# Designing an antibody against a DUF2007 protein

The target is a DUF2007 domain-containing protein from Myxococcota, and the sequence used here may be just one domain of it. The site spans several strands and nearby loops, with a mix of hydrophobic, polar and charged side chains.

Target sequence: MREAPLPTRAPVPACIHPQTFKYFFHRDTVTELWRRLAERYGTLKMNGAFRMMEIEGEHFFLRSVIGGNPITVIRKRSCTDAAIAELHAIFGYEGPP

Starting antibody Fv: VH: QVQLQESGPGLVKPSETLSLTCTVSGFSFGNHFDHWVRQAPGKGLEWLGVIGDAGTTNYNTPFTSRLTISVDTSKNQFSLKLSSVTAADTAVYYCARLDFLYDTHWGQGTLVTVSS VL: EIVLTQSPDFQSVTPKEKVTITCRASQSVYDNLHWYQQKPDQSPKLLIKHANELASGIPSRFSGSGSGTDFTLTINSLEAEDAATYYCQQLESFPLTFGQGTKLEIK

Modelled complex:
């Protein structure tokens, strides 16, 4: 029996948004993940010219290229550890906030 | 709080190269797309081209042979070179940044006159 | 290339009235359409992004609507400082394009 790999993350250098990370997912799970994210956090916006996808939530932005992987999470000033913990549960990510 | 400022010569002779630099200051985060737009006196806005984070460019069709947009990330600057200019290239030139939230931030514009 | 046609080209308007400006795209741009205001001798200023989303710091008397090919900018209760030229811009397909502009004057 083979278990699916867990998502991973890497920091993204940012001048003013510390703790910005991009999260890497298995290709078979990422499309359904975006559907779940849109249901929870807000409308998915897409742009063909710039090849970008985005959801603006109350506490963070979720952004990617078309294809949806990796997902960059950019925290707003309102963001709390609880908001990130909820996001991590949806991601299936087991690391700290 | 992102601020953009165009700089370069205000007078360029016909057949020479128009060269402008846009300096970006304040905080800027995430992916962004840096544009040049111009406006001839009394006319509308004309999009010239864009450069993205990875250095990928896209130029408006009439300018593909004359226009070069480049970036210097270490200086937080991007630039425009337009070769073989004529009086038709006289305009106010704006730099602009489209940020990751789809907000557009504009420079104040600089007039470039092409004249002998 | 996607052509944006604005209507009217020019409009003279009394303060406090409702103003409607339209932008028609030659093919669908979905919601990838922005509206800008430009006052004389100033840079353009973003008013509306994604057809209907008010930009930060813009008064609530401005609103946008539409999707696909037909878009509308509405100024509800015009103020004197709204005298300007208004442009739509599509961001769906390169080359990016602007409408020809709509100039509003105050009577």
């Amino acid at each position: 029996m083979r278990e699916a790999p867990l998502p991973t993350r890497a920091p993204v250098p940012a001048c003013i948004h510390p703790q910005t990370f991009k999260y890497f997912f298995h290709r078979d799970t990422v499309t359904e993940l975006w559907r779940r994210l849109a249901e929870r956090y807000g409308t998915l916006k897409m742009n063909g010219a710039f090849r970008m996808m985005e959801i603006e939530g109350e506490h963070f932005f979720l952004r990617s290229v078309i294809g949806g992987n990796p997902i960059t999470v950019i925290r707003k000033r309102s963001c709390t550890d609880a908001a990130i913990a909820e996001l991590h549960a949806i991601f299936g990510y087991e690391g700290p906030p | 709080q992102v601020q953009l400022q165009e700089s370069g010569p205000g007078l360029v002779k016909p057949s020479e190269t128009l060269s402008l630099t846009c300096t970006v200051s304040g905080f800027s985060f995430g992916n962004h797309f840096d544009h040049w737009v111009r406006q001839a006196p009394g006319k509308g806005l004309e999009w010239l081209g864009v450069i993205g984070d990875a250095g990928t460019t896209n130029y408006n069709t009439p300018f593909t042979s004359r226009l070069t947009i480049s970036v210097d990330t270490s200086k937080n600057q991007f630039s425009l070179k337009l070769s073989s200019v004529t009086a038709a290239d006289t305009a106010v030139y704006y730099c602009a940044r489209l940020d990751f939230l789809y907000d557009t931030h504009w420079g104040q514009g600089t007039l470039v006159t092409v004249s002998s | 290339e996607i052509v944006l046609t604005q209507s009217p080209d020019f409009q003279s308007v009394t303060p406090k009235e409702k103003v409607t400006i339209t932008c028609r795209a030659s093919q669908s741009v979905y919601d990838n359409l922005h509206w800008y205001q430009q006052k004389p001798d100033q840079s353009p200023k973003l008013l509306i992004k994604h057809a209907n989303e008010l930009a930060s710091g813009i008064p609530s008397r401005f609103s946008g609507s539409g999707s696909g090919t037909d878009f509308t900018l509405t100024i509800n209760s015009l103020e004197a400082e709204d005298a300007a030229t208004y442009y739509c811009q599509q961001l769906e397909s390169f080359p990016l394009t602007f409408g020809q502009g709509t100039k509003l004057e105050i009577k």

All structures here are computed, and every effect on binding is estimated from those models rather than measured. Antibody residues carry H: for the heavy chain or L: for the light chain, target residues have no prefix, and numbering is sequential along each chain. Each step changes the running best, initially the starting design.

Step 1. What would you expect H:phenylalanine 33 to aspartate and H:tyrosine 102 to leucine to do to binding? Prediction: probably weaken it. The changes remove aromatic rings from the binding loops CDR-H1 and CDR-H3. Neither the starting design nor this variant can be placed reliably on the target, so contacts cannot explain the drop.

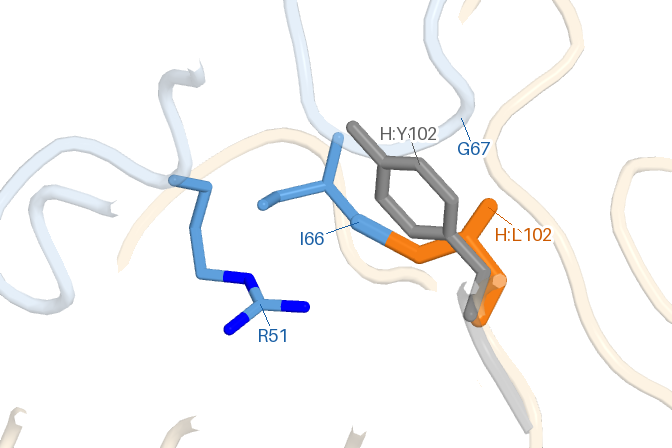
H:tyrosine 102 to leucine near Arg51, Ile66 and Gly67, with the old binder laid onto the new pose (old side chain gray, new orange, target blue). Here and below, any dashes link polar atoms that lie close in one sampled model; the text counts only contacts that most of the models share.

Step 2. Are H:phenylalanine 33 to tyrosine, H:tyrosine 102 to proline and L:leucine 91 to valine bad news for binding? Prediction: yes, binding suffers. Proline constrains the CDR-H3 backbone and valine shortens a CDR-L3 side chain, but the placement is still too uncertain to blame either.

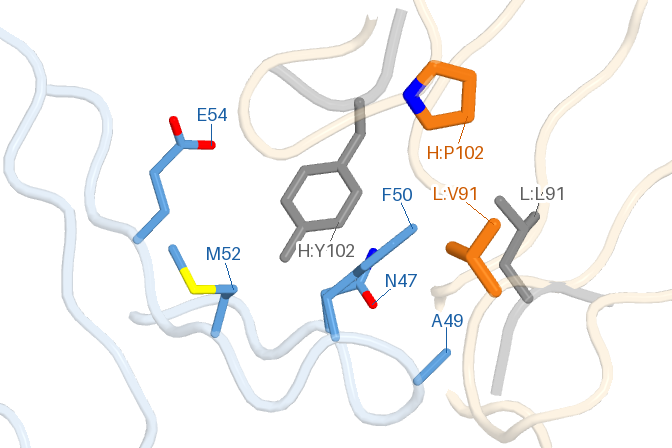
L:leucine 91 to valine and H:tyrosine 102 to proline, with Asn47, Ala49 and Phe50.

Step 3. Does a variant with H:phenylalanine 33 to tyrosine, H:leucine 98 to methionine and H:tyrosine 102 to histidine lose or gain affinity? Prediction: it loses affinity. These are milder changes to CDR-H1 and CDR-H3, yet again there is no dependable interface to inspect. The starting design remains the running best.

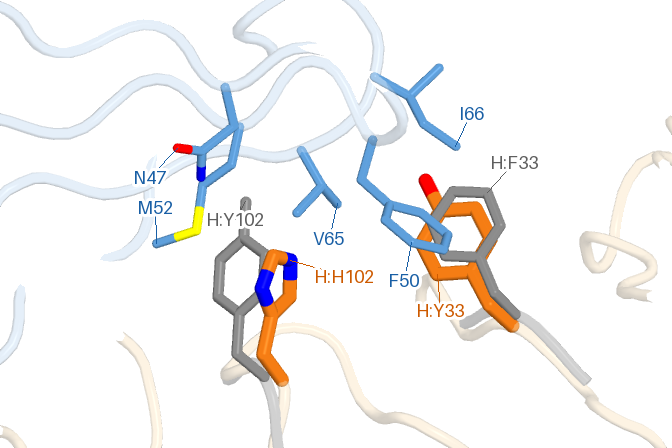
H:tyrosine 102 to histidine and H:phenylalanine 33 to tyrosine, overlaid on the new pose near Asn47, Phe50 and Met52.

Step 4. How should H:asparagine 31 to aspartate and L:leucine 91 to isoleucine affect binding? Prediction: they probably strengthen it. A credible pose now appears. In CDR-H1, H:Asp31 grazes Met52 and Arg63, while the backbone of L:Ile91 hydrogen-bonds to Asn47. A negative charge may suit the neighborhood of Arg63, though neither change is tested alone. Both carry forward.

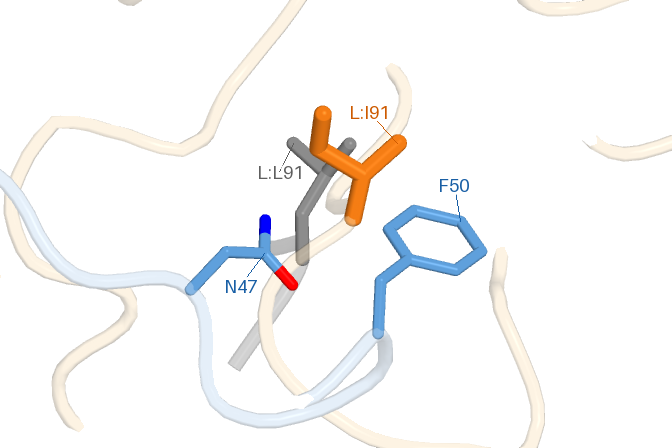
L:leucine 91 to isoleucine beside Asn47 and Phe50.

Step 5. Do H:leucine 101 to methionine and H:tyrosine 102 to methionine hurt binding? Prediction: yes, they do. In the running best, H:Leu101 rests against Phe61, and H:Tyr102 against Asn47 and Phe50. The variant has no reliable pose, perhaps because flexible methionines define this CDR-H3 surface less well than a branched chain and a ring.

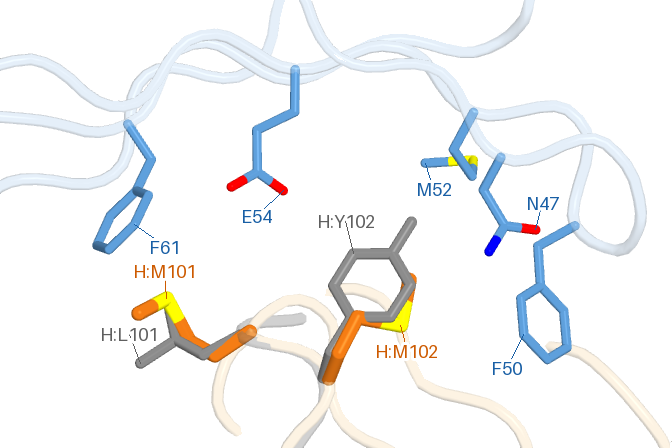
H:tyrosine 102 and H:leucine 101 to methionine, overlaid on the earlier pose near Asn47, Phe50 and Phe61.

Step 6. Is affinity lost or gained with H:phenylalanine 27 to tyrosine, H:phenylalanine 33 to glutamate, L:asparagine 32 to phenylalanine and L:phenylalanine 94 to leucine? Prediction: a great deal is lost. Beforehand, H:Phe27 leans on Ile16, H:Phe33 on Phe50, and L:Phe94 on Ala49 and Phe50, while L:Asn32 hydrogen-bonds to the Met46 backbone. Afterward, the placement is uncertain. Putting a charge beside hydrophobic Phe50 is one plausible cause.

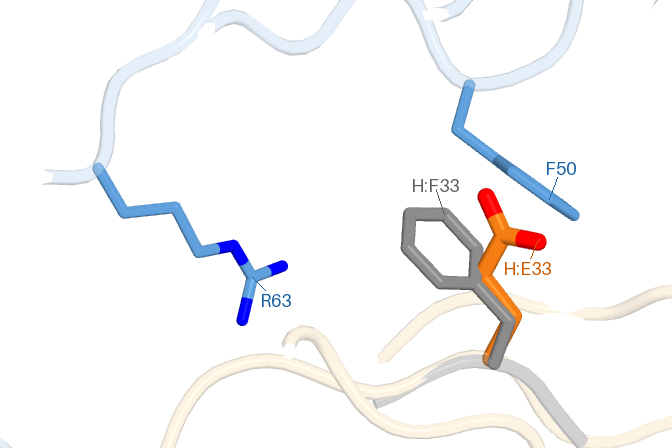
H:phenylalanine 33 to glutamate, overlaid on the earlier pose near Phe50 and Arg63.

Step 7. What should H:phenylalanine 27 to threonine, H:tyrosine 102 to phenylalanine and L:leucine 96 to isoleucine do to binding? Prediction: probably weaken it. They remove the ring lying against Ile16, strip the hydroxyl from the ring beside Asn47 and Phe50, and reshape a CDR-L3 residue that brushes Ala49 and Phe50. No trustworthy pose remains to show which matters.

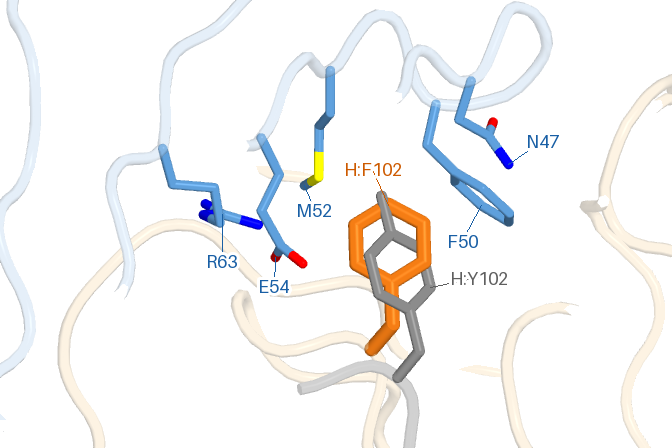
H:tyrosine 102 to phenylalanine, with Asn47, Phe50 and Met52.

Step 8. Are H:phenylalanine 29 to tyrosine, H:phenylalanine 100 to isoleucine and L:leucine 96 to aspartate bad news? Prediction: yes, binding suffers badly. H:Phe29 had nestled against Cys15, His17 and Ile74. H:Phe100 had lain against Arg63 and Ile74, its backbone hydrogen-bonded to Arg63. The variant no longer docks convincingly, possibly because it loses that ring or brings a charge close to Ala49 and Phe50.

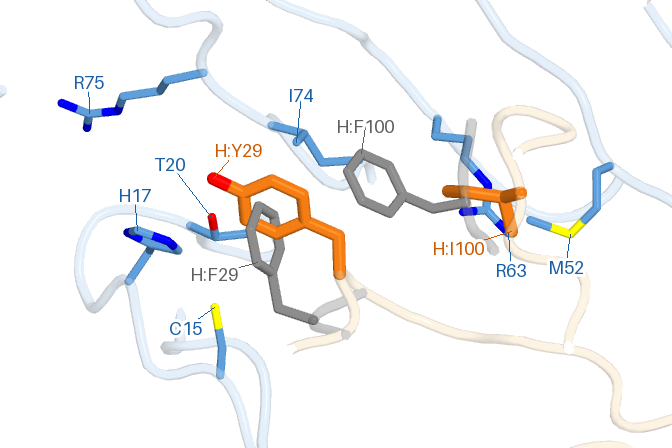
H:phenylalanine 100 to isoleucine and H:phenylalanine 29 to tyrosine, overlaid on the earlier pose near Cys15, His17, Arg63 and Ile74.

Step 9. Does affinity fall or rise with H:aspartate 31 to glycine and L:serine 93 to alanine? Prediction: it falls sharply. H:Asp31 only skims Met52 and Arg63, and L:Ser93 only skims Ala49, yet without them the pose becomes unreliable. Such faint contacts explain little, although glycine may loosen CDR-H1 while removing a useful charge.

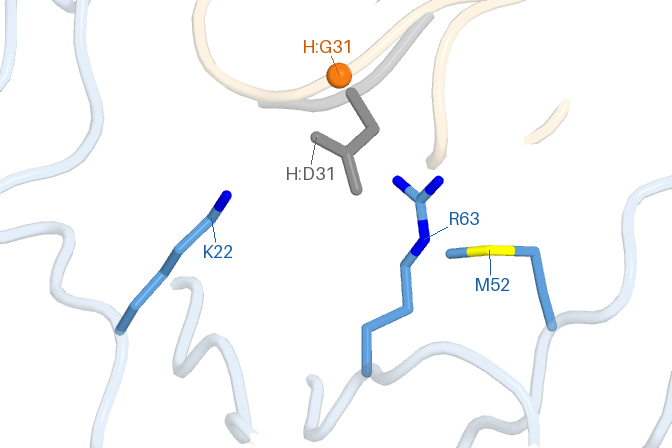
H:aspartate 31 to glycine, overlaid on the earlier pose near Lys22, Met52 and Arg63.

Step 10. What would you expect from H:leucine 98 to methionine, H:aspartate 99 to glutamate and L:aspartate 31 to threonine? Prediction: probably stronger binding. None of the new residues holds a steady target contact. The packing of H:Leu98 on Phe50 and the salt bridge from L:Asp31 to Lys45 both disappear, as does packing on Ile74.

The gain may be indirect: H:Leu101 moves from Phe61 to Phe50, L:Asn32 settles against Asn47, and L:His50 meets Lys45. This variant becomes the running best.

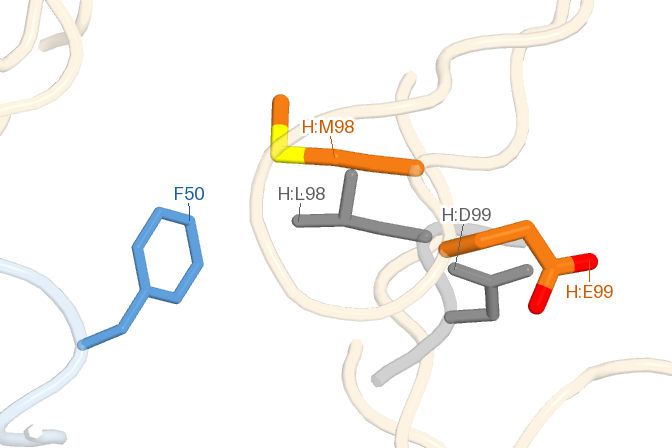
H:leucine 98 to methionine and H:aspartate 99 to glutamate, with Phe50.

Step 11. Do H:histidine 35 to leucine and L:isoleucine 91 to histidine spell trouble? Prediction: yes, binding suffers greatly. L:His91 hydrogen-bonds to Asn47 through its side chain, where isoleucine used its backbone, and adds a backbone-to-backbone bond with Ala49. However, H:Leu35 lacks the histidine's light touch on Phe50, and H:Leu101 also leaves that ring. The new bonds may not make up for poorer packing there.

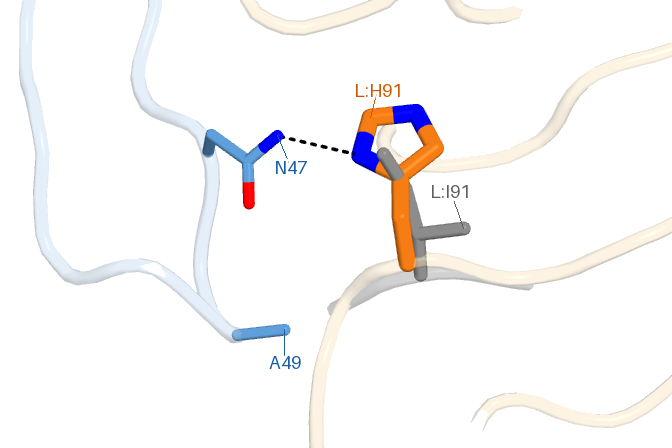
L:isoleucine 91 to histidine beside Asn47 and Ala49.

Step 12. Does a variant with H:phenylalanine 29 to serine, L:glutamate 92 to serine and L:serine 93 to methionine lose or gain affinity? Prediction: it loses affinity. Small H:Ser29 trades packing on His17 for glancing contacts. L:Ser92 loses the glutamate's hydrogen bonds to the Gly48 and Ala49 backbones, while L:Met93 merely brushes Ala49, as serine did. Elsewhere, L:Asn32 releases Met46 and Asn47. New packing of H:His35 on Phe50 apparently does not compensate.

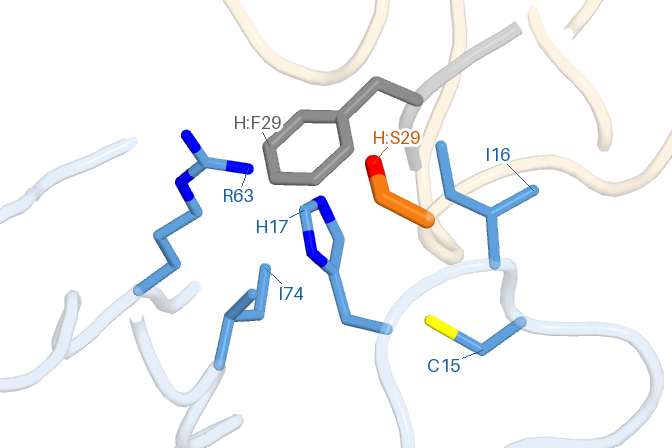
H:phenylalanine 29 to serine among Cys15, Ile16, His17, Arg63 and Ile74.

Step 13. Are H:phenylalanine 29 to leucine, H:glycine 30 to aspartate, H:threonine 56 to glutamate and H:aspartate 103 to isoleucine bad news? Prediction: no, very good news, as binding rises sharply. H:Leu29 sits against Ile74, a natural hydrophobic partner, where phenylalanine met His17. H:Asp30 hydrogen-bonds through its backbone to Arg63, whereas glycine had no lasting contact. Positions H:56 and H:103 hold no steady contact before or after.

Elsewhere, the H:Glu99 backbone bonds to Arg63, H:His35 presses on Phe50, and H:Leu101 shifts from Phe50 to Lys45, although L:Asn32 lets go of Met46 and Asn47. Better seating around Arg63 may explain the gain. All four changes carry forward.

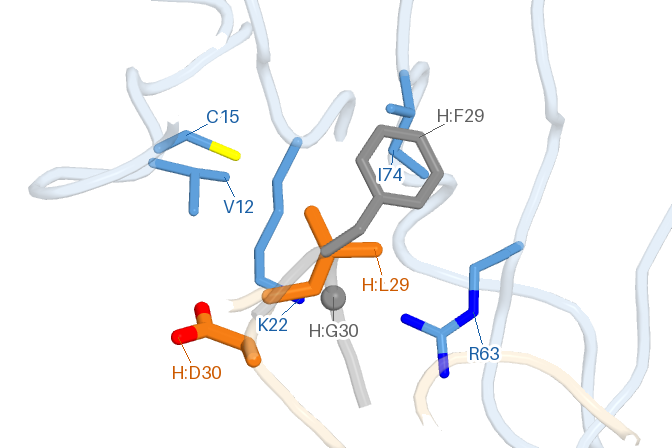
H:phenylalanine 29 to leucine and H:glycine 30 to aspartate, overlaid on the new pose near Lys22, Arg63 and Ile74.

Step 14. What should H:aspartate 30 to proline, H:histidine 35 to tyrosine and L:leucine 96 to tyrosine do to binding? Prediction: probably weaken it a lot. In the running best, the H:Asp30 backbone bonds to Arg63, and H:His35 and L:Leu96 rest on Phe50. The variant has no dependable pose. Proline may distort CDR-H1, and the larger tyrosines may crowd Phe50.

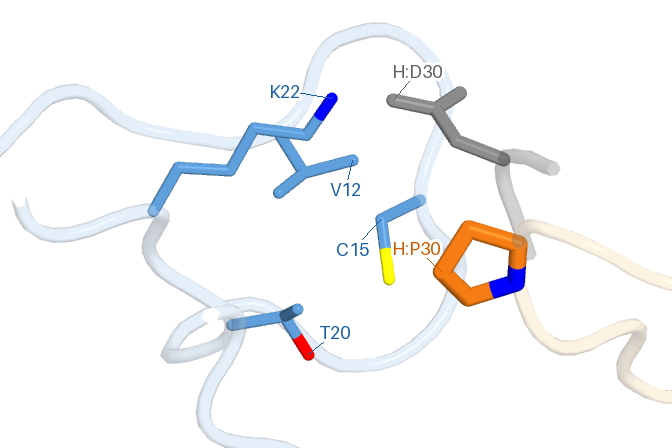
H:aspartate 30 to proline, with Val12, Cys15, Thr20 and Lys22.

Step 15. Is affinity lost or gained with H:glutamate 56 to methionine and H:phenylalanine 100 to isoleucine? Prediction: much is lost. H:Ile100 keeps Phe61 but exchanges packing on Arg63 for Glu54, while H:His35 leaves Phe50 and H:Leu101 leaves Lys45. There are gains too: H:Met56 reaches Phe50 from CDR-H2, the H:Ser28 backbone bonds to His17, and H:Asp31 forms a salt bridge with Arg63. A flat ring against that arginine may be worth more, though the changes are not separated.

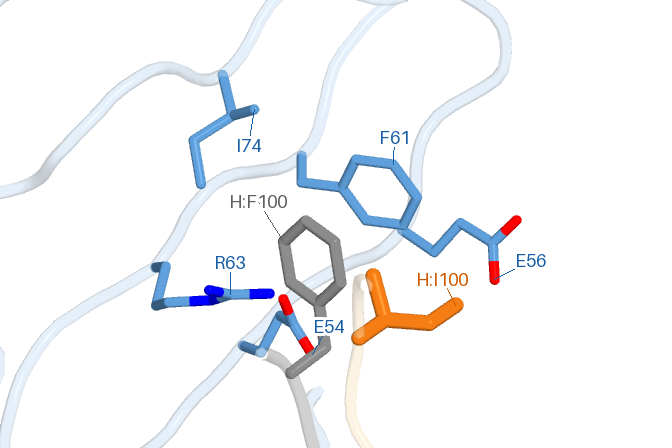
H:phenylalanine 100 to isoleucine near Glu54, Phe61 and Arg63.

The overall best is the design from step 13, which also carries the changes from steps 4 and 10. It has a confidently modelled interface and is predicted to bind far better than the starting antibody.

Final design: VH: QVQLQESGPGLVKPSETLSLTCTVSGFSLDDHFDHWVRQAPGKGLEWLGVIGDAGETNYNTPFTSRLTISVDTSKNQFSLKLSSVTAADTAVYYCARMEFLYITHWGQGTLVTVSS VL: EIVLTQSPDFQSVTPKEKVTITCRASQSVYTNLHWYQQKPDQSPKLLIKHANELASGIPSRFSGSGSGTDFTLTINSLEAEDAATYYCQQIESFPLTFGQGTKLEIK

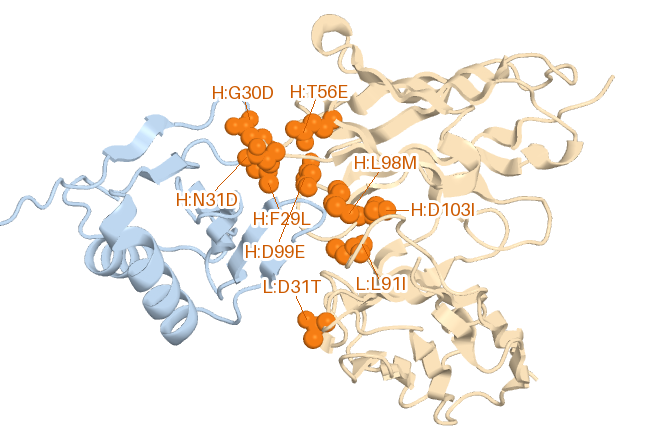
The final complex, with the target pale blue, the binder pale orange and side chains that differ from the start as orange spheres.

So what does this target want? Because changes always come in groups, lessons about single positions are inferences. The predictions favor a close-fitting, largely hydrophobic cradle for Phe50, built from H:Phe33, H:His35, L:Phe94, L:Leu96 and H:Met98, which reaches the ring in the final model. They also favor aromatic H:Phe100 against Phe61 and Arg63, H:Phe27 against Cys15, and leucines at H:29 for Ile74 and H:101 for Lys45, Asn47 and Glu54.

Around that packing, the favored design hydrogen-bonds to Arg63 through the backbones of H:Asp30, H:Asp31 and H:Glu99, and to Asn47 through that of L:Ile91. Opposite charges pair H:Asp31 with Lys22, framework L:Lys49 with Glu56, and L:Glu53 with Lys45, although L:Glu53 also lies near the like-charged Glu56.

The predictions argue against disturbing H:Phe33, H:His35 or L:Leu96, putting isoleucine at H:100, or placing proline at H:30 or glycine at H:31. They also favor keeping H:Tyr102: it is not among the final model's main contacts, but every variant that replaces it fares worse.